The target is a winged helix-turn-helix transcriptional regulator from Actinomycetes.

Target sequence: MPAIPTSQWSDPKLSPPRRGEKAFAQDLDARLGTYVKLAEQAIIAEKSVALRDYDLSVAQYATMMALYYVPGQSAAQLARTAAVTPQTMANVLSKLEDKRLIDRVPSDVHSRVNVVTLTAAGEALVLRADEGARNVEQRIRDEFTPEEGAQLRDLLRRLAVVLRGEEE

Starting minibinder sequence: GVEDMDEEELQFEFNFLFAELLRIVKKNPKLQPRVLAVLQLRFQYIKDNPEGLKKVLKNREWILEYFEEEAKKQ

Predicted structure:
Amino acid sequence: MPAIPTSQWSDPKLSPPRRGEKAFAQDLDARLGTYVKLAEQAIIAEKSVALRDYDLSVAQYATMMALYYVPGQSAAQLARTAAVTPQTMANVLSKLEDKRLIDRVPSDVHSRVNVVTLTAAGEALVLRADEGARNVEQRIRDEFTPEEGAQLRDLLRRLAVVLRGEEE
Amino acid sequence: GVEDMDEEELQFEFNFLFAELLRIVKKNPKLQPRVLAVLQLRFQYIKDNPEGLKKVLKNREWILEYFEEEAKKQ
């Protein structure tokens, strides 16, 4: 795997990897996890492009979609649903609130807990943004035959299960 | 600047850079391993996420020019 010539960068370059760049690149290429990460980043990058017209990050979009399907979640619930840290979710919610896309209100069930709902503007925006984001998924489906898509899904599910070590 | 961006802003800018690199690689498949190298630099195998991400973004114009020039050699 070729290295990027970072010696020409304007800032201090990264330290060379232990055992050299060629050995490191070969180790990365041999790992299925490398390609899972590449595929994930490609999907995230394309969704970011699709969301640009709506001024939404992927995290903001995902948070709004979670609220569209299940209104009235706490910040902690949203962080778990979005698989991000509580601090990351707090920053996302602050930016959405600044854009007037969400409201914070007291929970009807737990009066000491604030929950989040979409505003009318937030709901309208996320539904338009979702149309663009769905085109990314359609491009993926169009690349594979139905059989290939089913096989890929099953292989990825099996990969996730083997890492848990549970067979019951 | 890059130093003033929070983590979400840094990831946002990286996603745009990475999407452009993927477009170049689609037209020039022999460059795909170099996009993987950019991804590893983004995550910097020795340091945590923010340092590698900031370094990549500080050099994003160089990275794009590098890929475009390499594509011309194909």
């Amino acid at each position: 795997m070729p290295a990027i010539p970072t010696s020409q960068w304007s800032d201090p370059k990264l330290s060379p990897p232990r055992r050299g760049e060629k050995a490191f690149a070969q180790d990365l290429d041999a790992r299925l996890g490398t390609y899972v990460k590449l595929a994930e980043q490609a999907i995230i990058a394309e969704k970011s492009v699709a969301l640009r017209d709506y001024d939404l990050s992927v995290a903001q979009y995902a948070t709004m979609m979670a609220l569209y399907y299940v209104p009235g979640q706490s910040a902690a619930q949203l962080a778990r649903t979005a698989a991000v840290t509580p601090q990351t979710m707090a920053n996302v919610l602050s930016k959405l609130e600044d854009k007037r896309l969400i409201d914070r209100v007291p929970s009807d069930v737990h009066s000491r807990v604030n929950v989040v709902t979409l505003t009318a503007a937030g709901e309208a925006l996320v539904l338009r943004a979702d149309e663009g984001a769905r085109n990314v998924e359609q491009r993926i489906r169009d690349e594979f035959t139905p059989e290939e898509g089913a096989q890929l899904r099953d292989l990825l599910r099996r990969l996730a299960v083997v890492l848990r070590g549970e067979e019951e | 600047g890059v130093e003033d961006m929070d983590e979400e802003e840094l990831q946002f800018e990286f996603n745009f850079l990475f999407a452009e690199l993927l477009r170049i690689v689609k037209k020039n498949p022999k460059l795909q391993p170099r996009v993987l190298a950019v991804l590893q630099l983004r995550f910097q195998y020795i340091k945590d996420n923010p340092e590698g991400l900031k370094k990549v973004l500080k050099n994003r114009e160089w990275i794009l020019e590098y890929f475009e020039e390499e594509a011309k050699k194909q």

Every structure and every change in binding described here is a computational prediction, and none has been confirmed by measurement.

Introducing N15R into the binder lowers its predicted affinity for the target. The substitution replaces a small neutral amide in helix 1 with a long, positively charged side chain. Neither version settles into a reliable position on the target, so contacts cannot explain the loss. The starting sequence remains the working design.

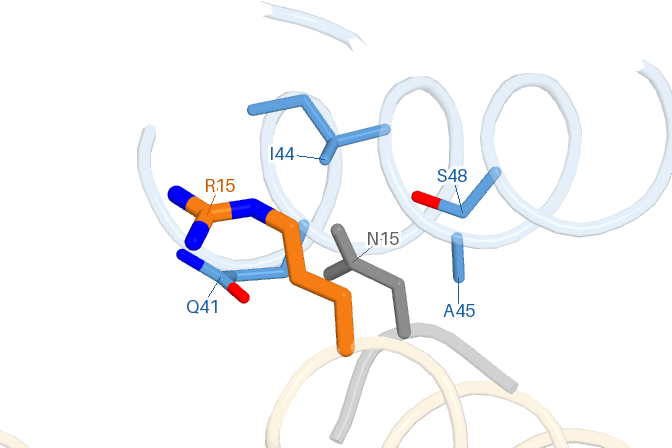
N15R near target Q41, I44, A45 and S48, with the old side chain gray, the new one orange and target residues blue. Here and below, any dashes link polar atoms that lie close in one sampled model; only those that persist from model to model count as bonds in the text.

Given V38Y/Y45V, the model expects weaker binding. Helix 2 gains an aromatic ring while the following loop loses one. With the binder's placement still uncertain, neither change can be singled out, and both are dropped.

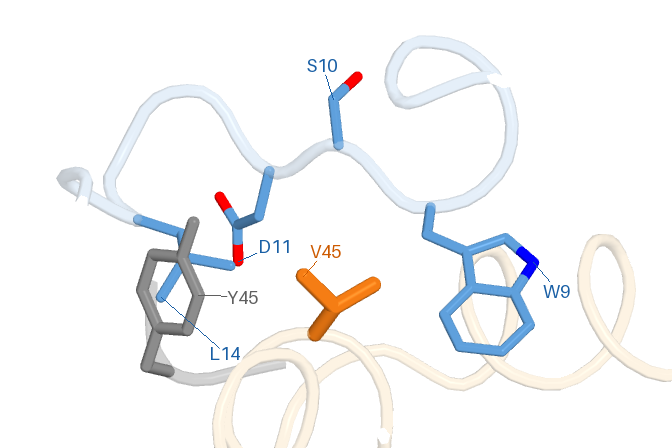
Y45V near target W9, S10, D11 and L14, with the old binder overlaid on the new pose.

With F16R/R23E in place, the binder is predicted to engage the target less well than the working design. Helix 1 trades a hydrophobic ring for a positive charge and reverses another charge farther along. There is no dependable interface to show which matters.

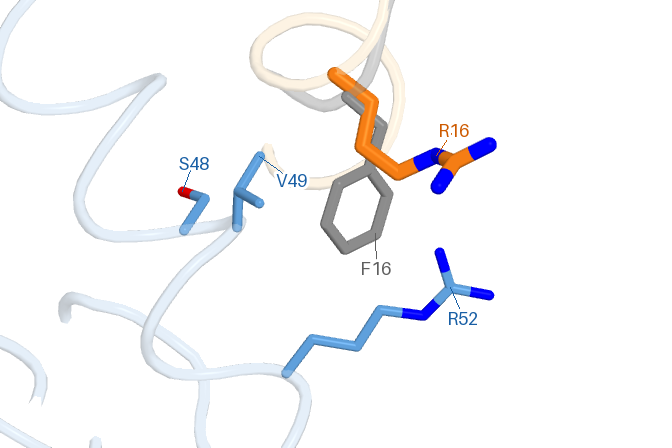
F16R beside target S48, V49 and R52.

Next comes L36F, and computed binding worsens. This helix 2 position stays hydrophobic but becomes bulkier. The ring may fit poorly, though the docking is too uncertain to tell.

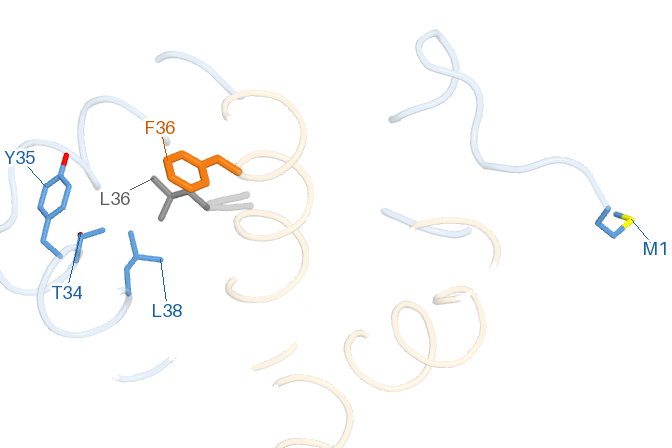
L36F with target M1, T34, Y35 and L38.

The E8H/N59L variant is predicted to bind more weakly than the working design. It removes a negative charge from helix 1 and makes a polar site in helix 3 hydrophobic. Again, there are no trustworthy contacts to interpret.

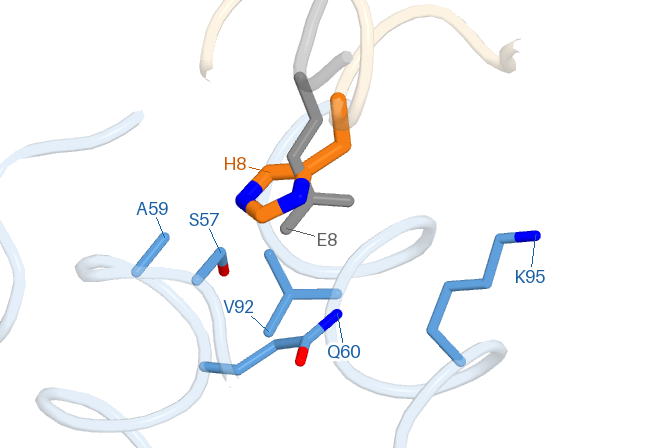
E8H among target S57, A59, Q60, V92 and K95.

Introducing F16Q leaves predicted affinity about the same. Swapping the helix 1 ring for a neutral amide costs little here, but a binder that has no settled placement says little about what an interface needs. F16 stays.

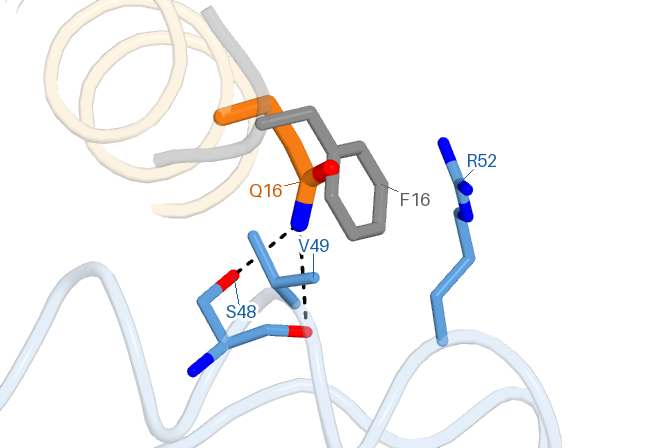
F16Q beside target S48, V49 and R52.

Given L39G/F67L, binding is expected to diminish. The substitutions remove hydrophobic bulk from helices 2 and 3, and glycine tends to destabilize helices. A looser fold is plausible, but the uncertain complex offers no evidence for it.

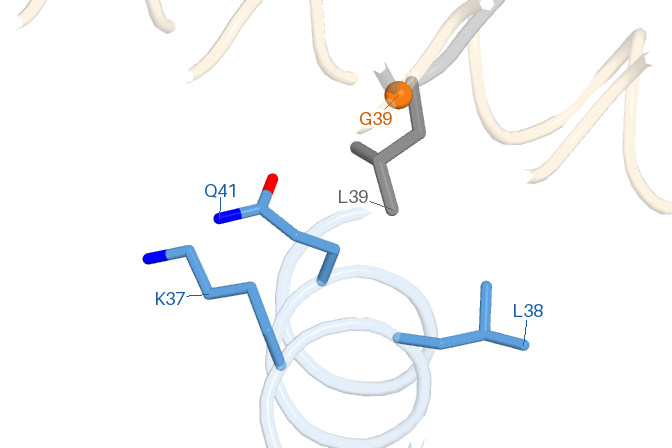
L39G near target K37, L38 and Q41.

With P33I in place, the modelled binder engages the target better than the working design does. Where the proline version had no reliable placement, I33 in helix 2 now rests against target L28, D29, T34 and Y35. Isoleucine offers a branched hydrophobic surface suited to the target's leucine and tyrosine, and it restores the backbone NH that proline lacks. Better packing, a more regular helix or both could account for the gain. P33I joins the working design.

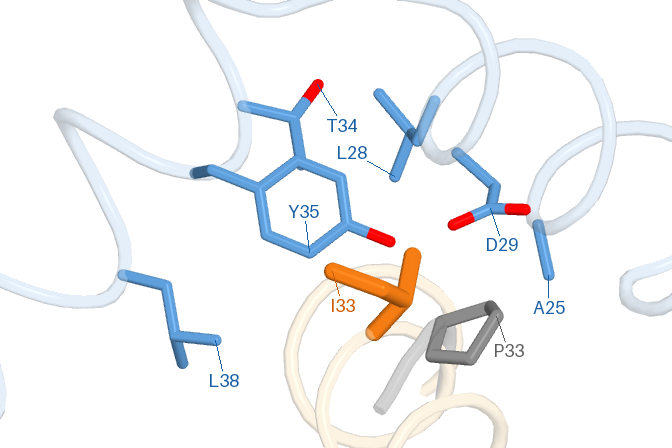
P33I with target A25, L28, D29, T34, Y35 and L38, the old binder overlaid on the new pose.

The next round tests F43I, and predicted binding worsens. Neither side chain at this helix 2 site makes lasting contact with the target, yet the binder shifts. Its Q40 moves from target F24 to K37, its I33 loses target T34, and its L41 loses target E21. Binder F12 and W62 pick up target S48 and W9, respectively, apparently without compensating. The ring may help hold helix 2 in position, and it is retained.

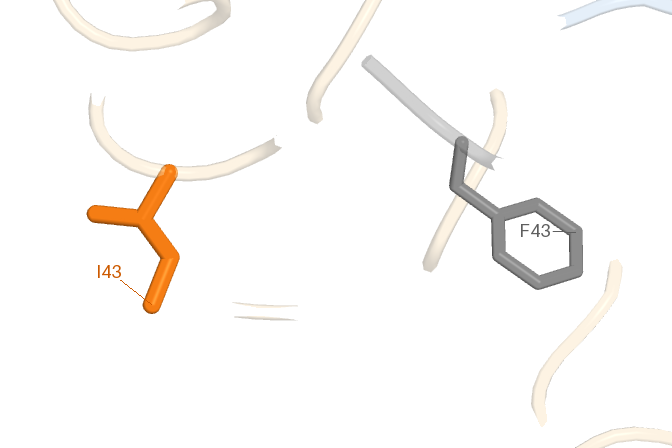
F43I, with the old binder overlaid on the new pose and no target residue close enough to draw.

The Q32M/R42Q/Y66K variant binds more weakly than the working design in the model. In helix 2, M32 presses against target L38, which Q32 only grazed, but neutral Q42 gives up the salt bridge to target E21. In helix 3, K66 loses the tyrosine's faint contact with that same glutamate. The binder shifts, and its I33 leaves target L28 and T34. The lost charge pair is a reasonable suspect, though this round does not isolate it.

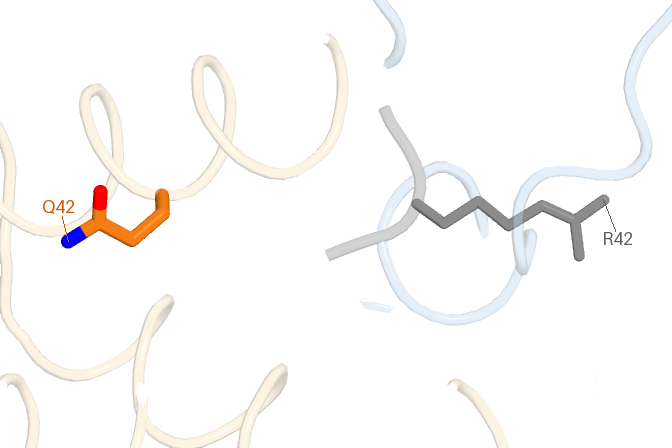
R42Q, with the old binder overlaid on the new pose and no target residue within drawing range.

Introducing F43Y keeps predicted affinity roughly level. The tyrosine brushes target W9 and L14, where phenylalanine had no consistent partner, and binder F12 gains contact with target L56. Set beside the isoleucine result, this suggests that the aromatic ring matters and the hydroxyl adds little. The working design keeps F43.

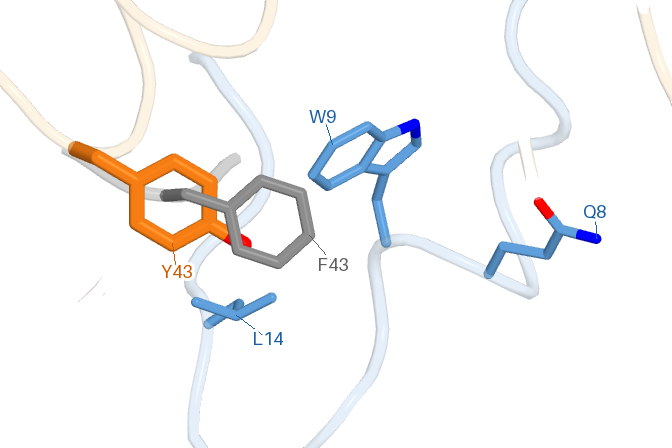
F43Y near target Q8, W9 and L14.

Given K55R, the model expects essentially unaltered binding. This helix 3 site keeps its positive charge, and neither residue holds on to the target. A salt bridge appears between binder K47 and target E40 without a clear benefit, so the substitution is left out.

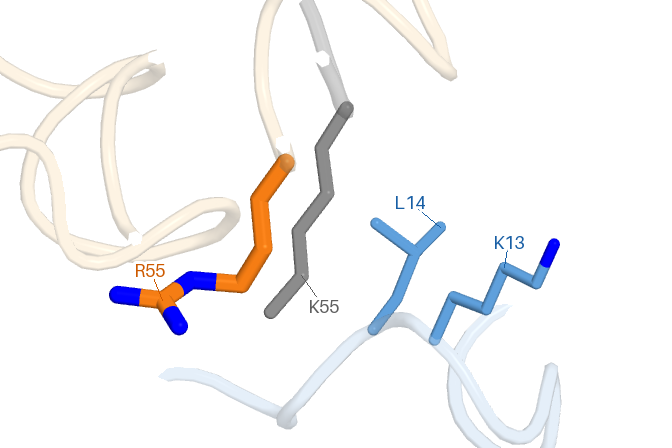
K55R with target K13 and L14.

With Q44G in place, predicted engagement of the target improves. Position 44 lies in the loop after helix 2, and neither residue there keeps a contact with the target. Elsewhere, binder R23 gains a salt bridge to target E46, and binder Y45 replaces N15 as a hydrogen-bond partner of target Q41. Glycine allows backbone angles that other residues resist, so it may help by letting the loop settle differently. Q44G is carried forward.

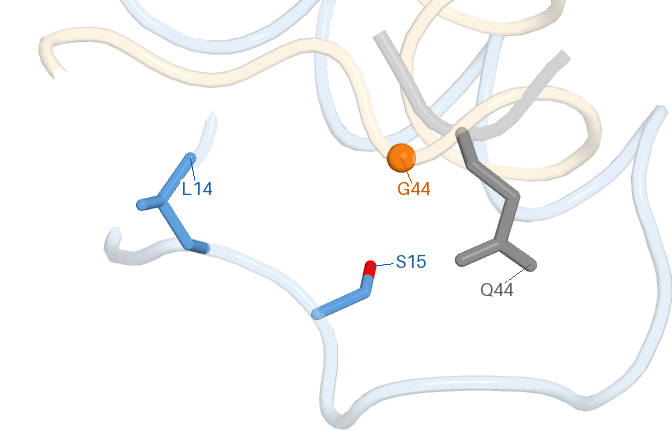
Q44G near target L14 and S15.

For D6T/V38Y/R42N, computed binding worsens. T6, in the loop before helix 1, loses the aspartate's salt bridge to target K95. In helix 2, N42 exchanges the bridge to target E21 for a backbone hydrogen bond to target S15 and packing against P17, while Y38 leans on E21 more fully than valine did. The binder also shifts, losing hydrogen bonds to target S57 and Q41. The new contacts seem a poor trade for the charge pairs, and all three substitutions are dropped.

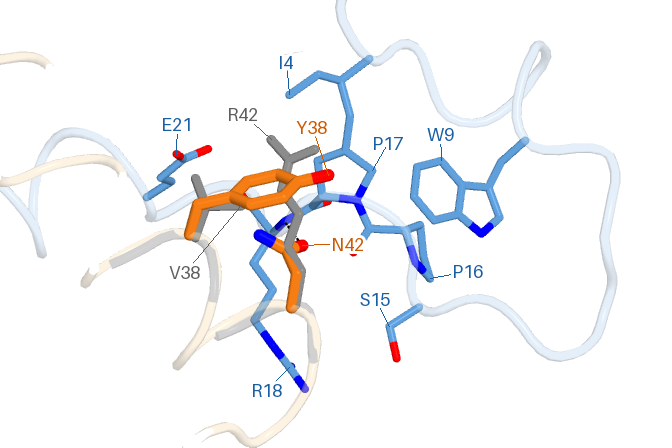
R42N and V38Y with target I4, W9, S15, P16, P17, R18 and E21, the old binder overlaid on the new pose.

The F12T/N15Y variant is predicted to bind more strongly than the working design. In effect, an aromatic ring moves one turn along helix 1. F12 lay against target L56 and S57, whereas the smaller T12 only skims S57. Y15 gives up the asparagine's hydrogen bond to target S48, forms one to Q41, and spreads across Q41, I44 and A45. Binder K47 also pairs with target E40. Tyrosine plausibly suits this partly polar, partly hydrophobic patch, but either substitution could be responsible. Both are kept.

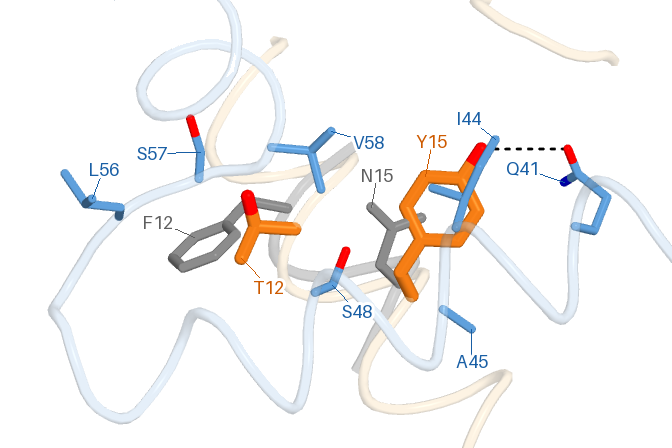
N15Y and F12T with target Q41, I44, A45, S48, L56, S57 and V58.

Introducing E8D/Y15N/L22M, all in helix 1, raises predicted affinity. The shorter D8 keeps its hydrogen bond to target S57 but lets go of Q60 and K95, and binder E9 takes over the salt bridge to that lysine. The restored N15 hydrogen-bonds to target Q41 and S48 while sitting against A45 and S48. M22 reaches target L38, whereas leucine touched A42. Binder F18 now covers target A42, and binder F14 meets target Q41, although binder I33 and Y45 lose their links to target T34 and Q41, respectively.

Neighbors along the helix appear to take over one another's jobs. Because the substitutions arrive together, this does not show that asparagine beats tyrosine at position 15. All three enter the working design.

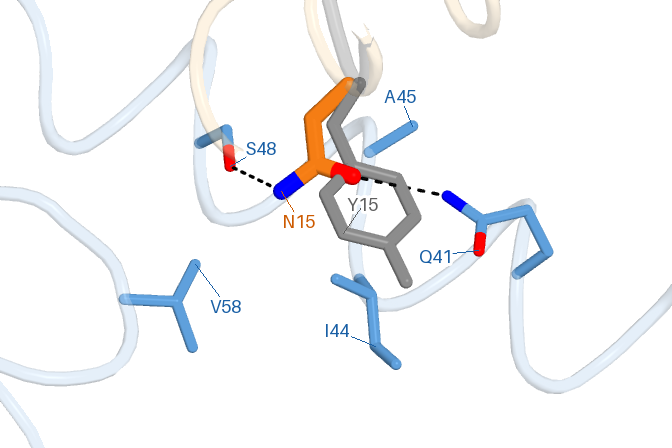
Y15N with target Q41, I44, A45, S48 and V58.

Given E9Q, expected binding is about the same. The helix 1 salt bridge to target K95 fades to a glancing contact, while binder D8 gains packing against target V92. Binder D6 also pairs with K95 in the working design, which may make the charge at position 9 dispensable. E9 stays.

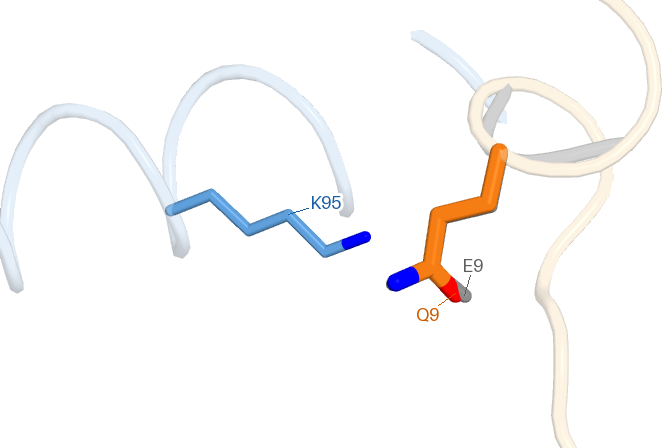
E9Q beside target K95.

The best design in the series carries E8D/F12T/L22M/P33I/Q44G. It has a confidently modelled interface and is predicted to bind far better than the start.

Final sequence: GVEDMDEDELQTEFNFLFAELMRIVKKNPKLQIRVLAVLQLRFGYIKDNPEGLKKVLKNREWILEYFEEEAKKQ

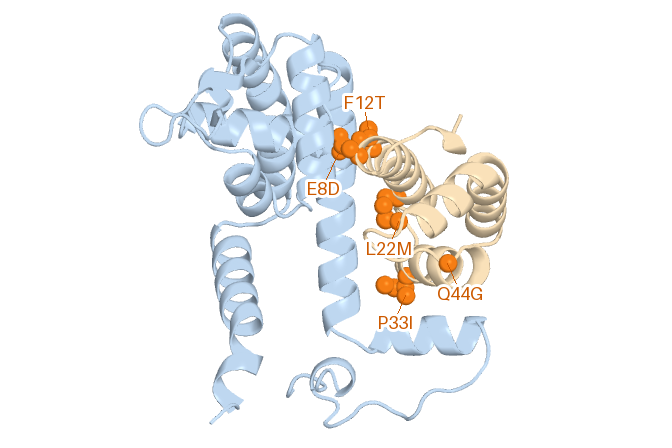
The whole final complex, with the target pale blue, the binder pale orange and side chains that differ from the start as orange spheres.

Against this target, the predictions favor a largely hydrophobic face on two helices, with polar contacts at its edges. On helix 2, they favor isoleucine over proline at 33, facing target L28, D29 and Y35. Binder L36 covers target L38, and binder A37, Q40 and L41 gather around target F24. A positive residue at 42 complements target E21.

On helix 1, binder F14, F18, A19 and M22 supply nonpolar surface along the target helix from L38 to A45, and binder F16 extends it to target S48, V49 and R52. Position 15 appears to suit a neutral side chain that can both pack and hydrogen-bond. Near the binder's N terminus, acidic residues at 6 to 9 meet target S57, T88 and K95, though glutamine serves about as well at 9. Away from the main contacts, the predictions favor an aromatic ring at 43 and glycine at 44.

They disfavor isoleucine at 43 and, on the weaker evidence of uncertain complexes, arginine at 15 and phenylalanine at 36. Removing the charges at 6 and 42 also looks unfavorable, although those changes were only tested alongside others.